Design review of a minibinder against a DUF7730 domain-containing protein

The site on this DUF7730 domain-containing protein from the OSLEUM clade mixes aromatic and aliphatic side chains with charges of both signs. A binder has to cover the greasy surface while accommodating the polar groups around it.

Target sequence: MALLIEYPLASTRFLCDRPGPSAVLEDTMATQPIPMAPFLRIPPEIRVMIYKLLLKDHDSKILSIRTEDSLTYDRRKHEGRCRSQYRIMSDRFRARSIETTYHLAHNPGIFPSILGVNRMIHHEASHILYSAHTFDFELDVEAVIPFLSDLTPSARSSIKRINIVQRALPYIKDFDRCEWRNVCAFLSKNMELVQLGLGILGGKPATQWGAEDTYEESDFKLISGFEGMEWMRQVAEIKGLQNVDVKAHLQHCPPPCSNAMAFFVNFSASIEKGFAAFLRSQMLAPAF

Starting minibinder, 93 residues: EEEEISEEDMEKLREAVETLNELAEIVYNYDDDDEFSEEEKEEKLERLKEAYDTIEEIFEKYRGKFDRPFYDAFMNGVSLTKLFIQFRLLERR

Modelled complex:
Amino acid sequence: MALLIEYPLASTRFLCDRPGPSAVLEDTMATQPIPMAPFLRIPPEIRVMIYKLLLKDHDSKILSIRTEDSLTYDRRKHEGRCRSQYRIMSDRFRARSIETTYHLAHNPGIFPSILGVNRMIHHEASHILYSAHTFDFELDVEAVIPFLSDLTPSARSSIKRINIVQRALPYIKDFDRCEWRNVCAFLSKNMELVQLGLGILGGKPATQWGAEDTYEESDFKLISGFEGMEWMRQVAEIKGLQNVDVKAHLQHCPPPCSNAMAFFVNFSASIEKGFAAFLRSQMLAPAF
Amino acid sequence: EEEEISEEDMEKLREAVETLNELAEIVYNYDDDDEFSEEEKEEKLERLKEAYDTIEEIFEKYRGKFDRPFYDAFMNGVSLTKLFIQFRLLERR
């Protein structure tokens, strides 16, 4: 079956708080002096050292991709944003066309303009940029497919580490369920990921109220079959990983006063334990 | 000018909520010595799915009629109750 999401087959974008590489390349090409050949005569090992200096962030190996829907969005600063439309097909209600803009959320200490110098440098250096960093979307799951689809297949394949956060409990609306399904399918089919970082929102009562009853891996195998837990099975279809990093993002909540709320609290307390073990059992590449 | 929730949809909603509450009471009182047959469990799970799907369908159909805090609290509670019922029916005994 074709993807449920239609994308523009539009141009490849680099990480986007700056003018696109083509603008830099055009300026370079229009005024280019002869000396590009001297740089290419430098041994490849030295060229790679230069690329690493320019394209790897010294302070952090995380590049944050965010959308425009943040409450802190400043409409007066709209440069470098990439706009994509895509369509989500609901299983039960109706298709929706979505317009998503995304951007690099902070200005890392990298100088991606070297990717625009010429095509040989682009080919050599692009892998270093994209393989060196973890691409962190957090809760902005709607930016995953637009960002990745705007890359060349080579650049997309160089991305090895992604972080996302799922707001799965207590309730996920039909639109968000369909979006999650599409993201997990995209990552499974179109990427060569080594690592997935997965944040799960949950609830935690006051610190002295202990979660004595936590769920084990076998419980999550059972829970993954429940109506409403399709998102667990969907992310588990991303296979062949070397690492799955599961983090609980817990909000304070009242002590449970019902069995359903106790289930939620016990689930939440088990995210980094039995749930993580369940995901690793499904998603990691076999030893050997 | 405002579309009211039809009398038919209110009745469907009431019946679905009643079914959810009935199933919750059944599993809350589920004795360790009792065991439903696989057929009985499957029937209860089918009733649960139907009731939940009805609630969600009505809430989506009338999504403009519910204020956001009420919608969130209600759907969160219904969703957790559905998960708890499934856990009780399907956990090993």

Every structure and every verdict on binding here is computed rather than measured. At the start, the binder's third helix makes most of the contacts, from target Pro170 and Tyr171 across to Phe226 and Phe263.

The Y28F/L90W variant changes binder Tyr28 in helix 1, which rests against target Asn259, and binder Leu90 in helix 3, which lies on target Leu222 and Phe226. In predicted binding, it is inferior to the starting design. The binder docks differently, with Phe28 on target His58 and Asp59 and Trp90 lacking a stable partner. Either substitution could be responsible.

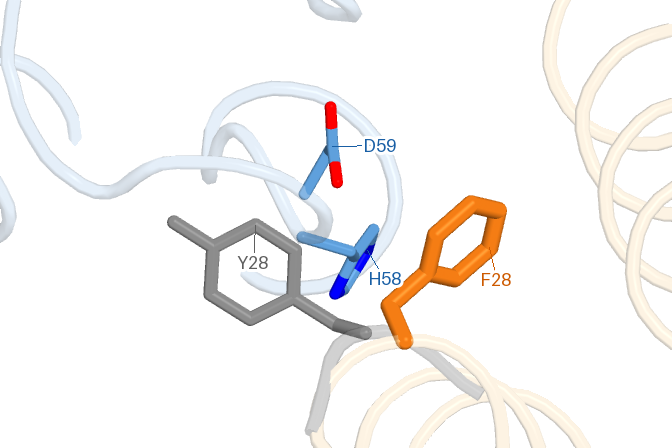
Y28F beside target His58 and Asp59, with the earlier binder overlaid on the new pose, the old side chain gray, the new one orange and target residues blue. In every panel, a dashed line is a polar contact in that particular model; a bond that most other predictions lack is treated as absent in the text.

E56R reverses the charge of binder Glu56 in helix 2, which touches and hydrogen-bonds to target Tyr171 and forms a salt bridge with target Arg177. What it produces is weaker predicted binding. Arg56 loses those contacts and sits near target Arg92, so repulsion probably compounds the loss.

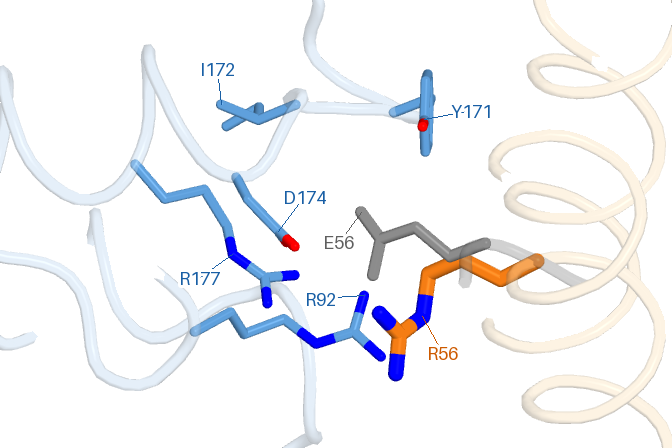
E56R among target Arg92, Tyr171, Ile172, Asp174 and Arg177.

E56K/L80Y puts lysine at the same position and replaces binder Leu80, which contacts target Pro170 and Phe264. This variant is expected to associate far less readily than the starting design. No reliable pose emerges. The charge reversal is a plausible cause, but the tyrosine's share is unknown.

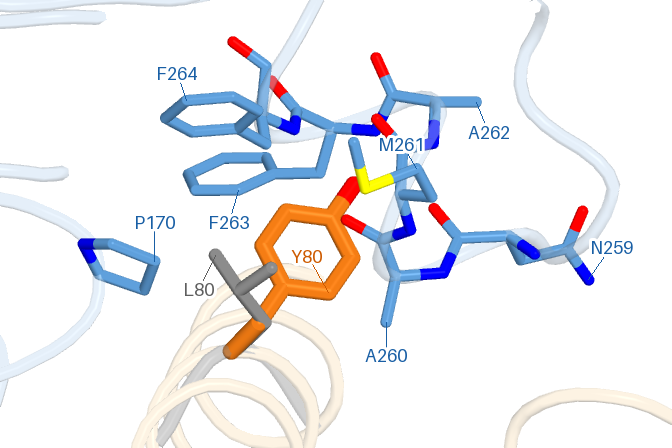
L80Y overlaid on the earlier pose, near target Pro170, Phe263 and Phe264.

D53W/L83Y replaces binder Asp53, which has no stable target contact, and binder Leu83, which nestles among target Phe226, Met229 and Phe263. The prediction is that it binds much worse than the starting design. It cannot be placed with confidence. Tyrosine may be too large or polar for the leucine's niche, though the tryptophan could also contribute.

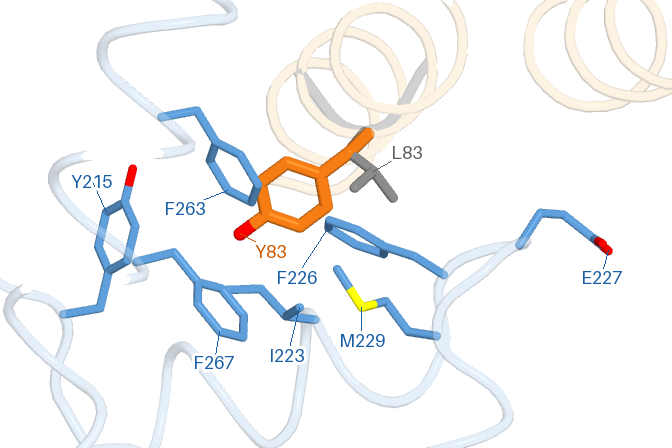
L83Y overlaid on the earlier pose, near target Phe226, Met229 and Phe263.

Y71F/S79A removes a hydroxyl from each of binder Tyr71 and Ser79, both in helix 3 against target Tyr171. In modelled binding, it is superior to the starting design and becomes the current lead. Both new residues still touch Tyr171, Ala79 also meets target Pro170, and binder Glu60 gains a hydrogen bond to Tyr171. A less polar face probably suits these rings, although neither substitution is tested alone.

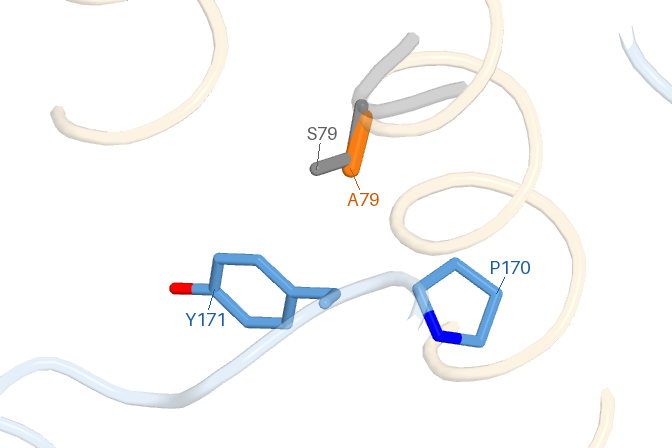
S79A beside target Pro170 and Tyr171.

Y28H/L90N, added to that lead, revisits binder Tyr28 on target Asn259 and binder Leu90 on target Leu222 and Phe226. The pair produces tighter predicted binding and is carried forward. His28 hydrogen-bonds to Asn259, Asn90 keeps the leucine's partners, and binder Lys82 gains a salt bridge with target Glu227. The new polar pairings may explain the gain, which cannot be assigned to either substitution.

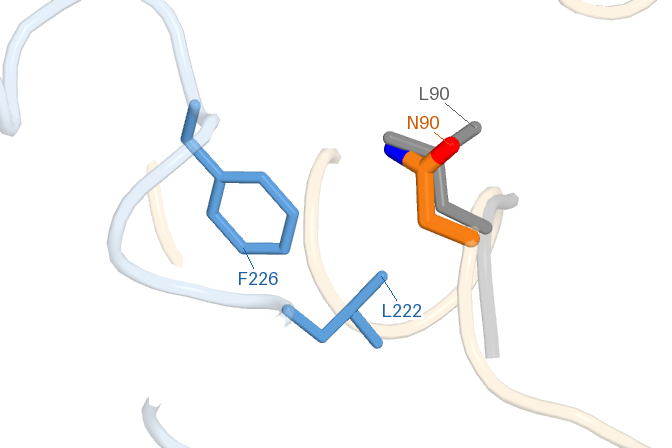
L90N beside target Leu222 and Phe226.

E56L removes the carboxylate of binder Glu56, which in the current lead hydrogen-bonds to target Tyr171 and pairs with target Arg92 and Arg177. The variant is expected to associate far less readily than the lead. The pose shifts, Leu56 only grazes target Ile172, and binder Lys49 loses its salt bridge to target Glu227. Since a neutral replacement also suffers, the glutamate's own interactions appear to matter.

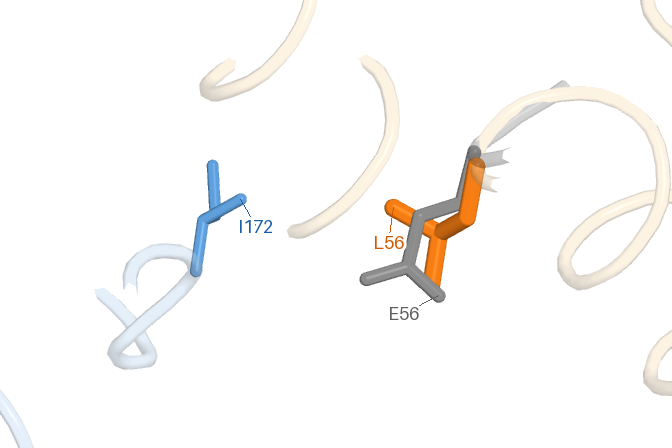
E56L near target Ile172, with the earlier binder overlaid on the new pose.

L83H puts a polar ring where binder Leu83 meets target Phe226, Met229 and Phe263. The computed verdict is that it binds much worse than the current lead. The binder adopts another pose, in which His83 has no lasting contact. This hydrophobic patch probably cannot repay the cost of stripping water from histidine.

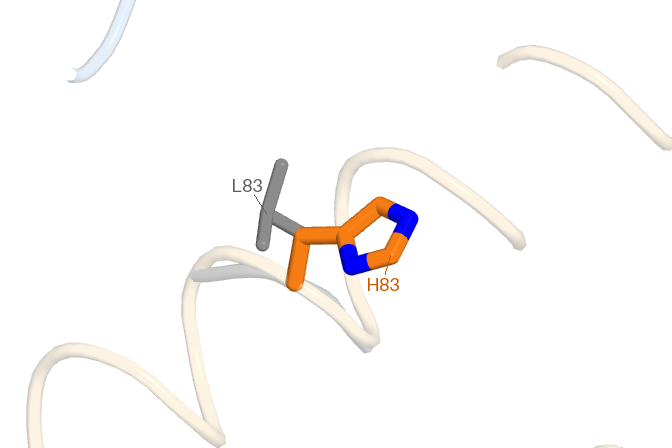
L83H with the earlier binder overlaid on the new pose and no target residue close enough to draw.

Q86L/N90F replaces binder Gln86, which touches target Phe226 and hydrogen-bonds to the backbone of target Glu227, and binder Asn90, on target Leu222 and Phe226. In predicted binding, it is far inferior to the current lead. No dependable pose is found. Leucine cannot make the glutamine's hydrogen bond, which is one possible cause, but the two changes are not separated.

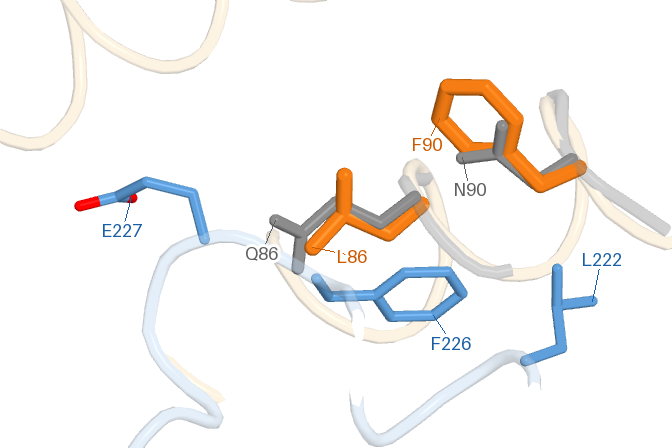
Q86L/N90F overlaid on the earlier pose, near target Leu222, Phe226 and Glu227.

N90Y/E91F changes the same asparagine and binder Glu91, which only brushes target Leu222. What results is essentially unaltered predicted binding, and the current lead stays. Tyr90 keeps the asparagine's partners, while Phe91 spreads over target Asp219, Leu222 and Ile223. The contacts do not explain why the added packing brings no gain.

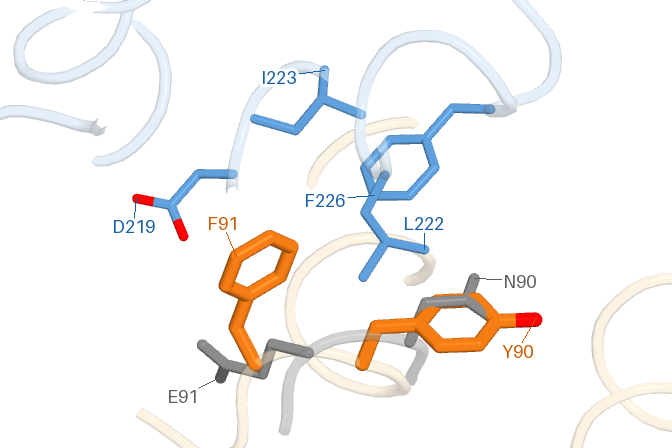
N90Y/E91F beside target Asp219, Leu222, Ile223 and Phe226.

Y52V shrinks binder Tyr52 in helix 2, which makes only glancing contact with target Tyr171. This variant is expected to associate far less readily than the current lead. It has no trustworthy pose, which so slight a contact does not explain. The ring may instead support the binder's own helices.

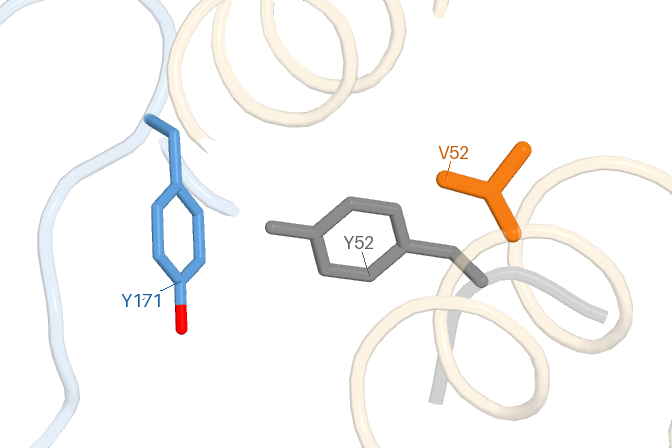
Y52V overlaid on the earlier pose, near target Tyr171.

L80W enlarges binder Leu80, which in the current lead touches target Pro170, Ala260, Met261 and Phe264. The prediction is that it binds better, so it becomes the lead. Trp80 keeps Pro170 and Phe264 and reaches target Met229, Phe263 and Phe267, while binder Asn76 gains contact with target Leu169 and Tyr171. The indole probably fills this hydrophobic hollow more completely, outweighing the salt bridges lost from binder Lys49 to target Glu227 and from binder Glu56 to target Arg92.

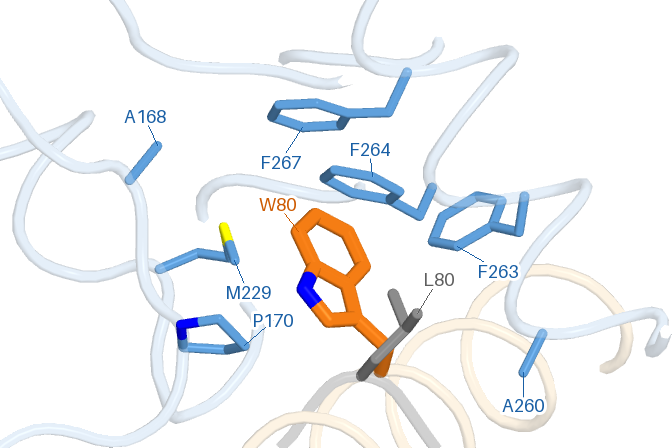
L80W among target Pro170, Met229, Phe263, Phe264 and Phe267.

K82Y/F84V replaces binder Lys82, paired with target Glu227, and binder Phe84, which covers target Asn259, Ala260 and Phe263. In modelled binding, it is far inferior to the current lead. Its placement is uncertain. Losing a charge pair and an aromatic surface together is the likely cost, in unknown proportions.

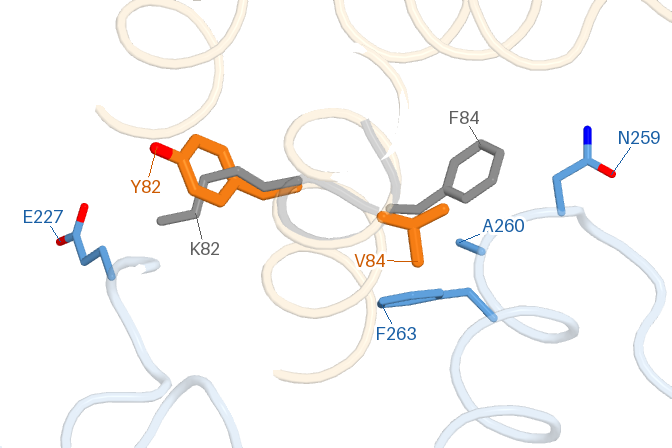
K82Y/F84V overlaid on the earlier pose, near target Glu227, Asn259, Ala260 and Phe263.

R68E/F84Y reverses the charge of binder Arg68, which sits near the likewise positive target Lys173, and adds a hydroxyl to binder Phe84 on target Asn259, Ala260 and Phe263. It produces about the same predicted binding as the current lead and is not kept. Glu68 forms a salt bridge with Lys173, and Tyr84 retains the ring's contacts. Binder Arg63 now lies near Lys173, which may offset the new pairing.

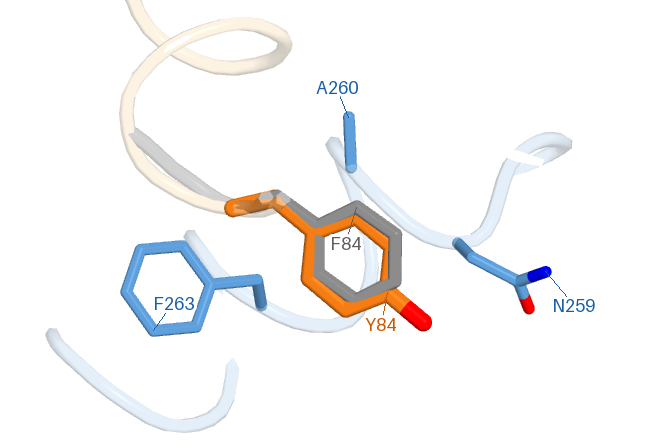
F84Y beside target Asn259, Ala260 and Phe263.

The best design overall carries Y28H/Y71F/S79A/L80W/L90N. Its interface is confidently modelled, and it is predicted to bind far better than the starting design.

Final sequence: EEEEISEEDMEKLREAVETLNELAEIVHNYDDDDEFSEEEKEEKLERLKEAYDTIEEIFEKYRGKFDRPFFDAFMNGVAWTKLFIQFRLNERR

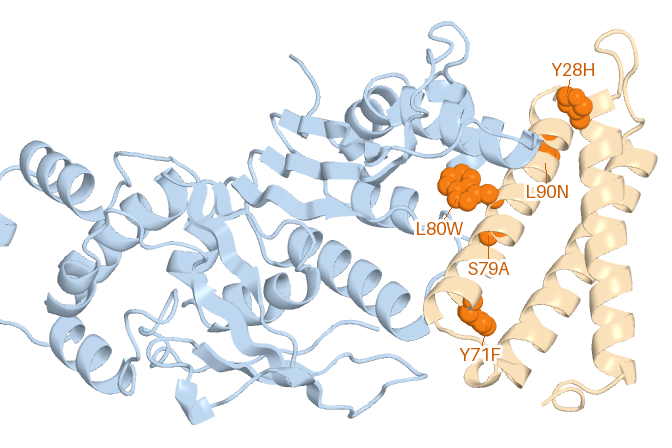
The whole final complex, with the target pale blue, the binder pale orange and side chains that differ from the start as orange spheres.

The predictions favor a hydrophobic face on binder helix 3: tryptophan at 80 among the target's phenylalanines, leucine at 83 against target Phe226 and Met229, and aromatic rings at 84 and 87, though 87 is never varied. Around target Pro170 and Tyr171, they favor binder Phe71 and Ala79 as a pair, with Glu56 and Glu60 hydrogen-bonding to the tyrosine. At the edges, they favor binder His28 together with Asn90, and Lys82 facing target Glu227.

They argue against a positive or aliphatic residue at binder position 56, a polar ring at 83, and shrinking Tyr52. Binder Lys82, Gln86 and the ring at 84 also seem worth keeping, though that evidence comes from paired substitutions. Extra aromatic bulk at 90 and 91 shows no predicted benefit in the combinations tried.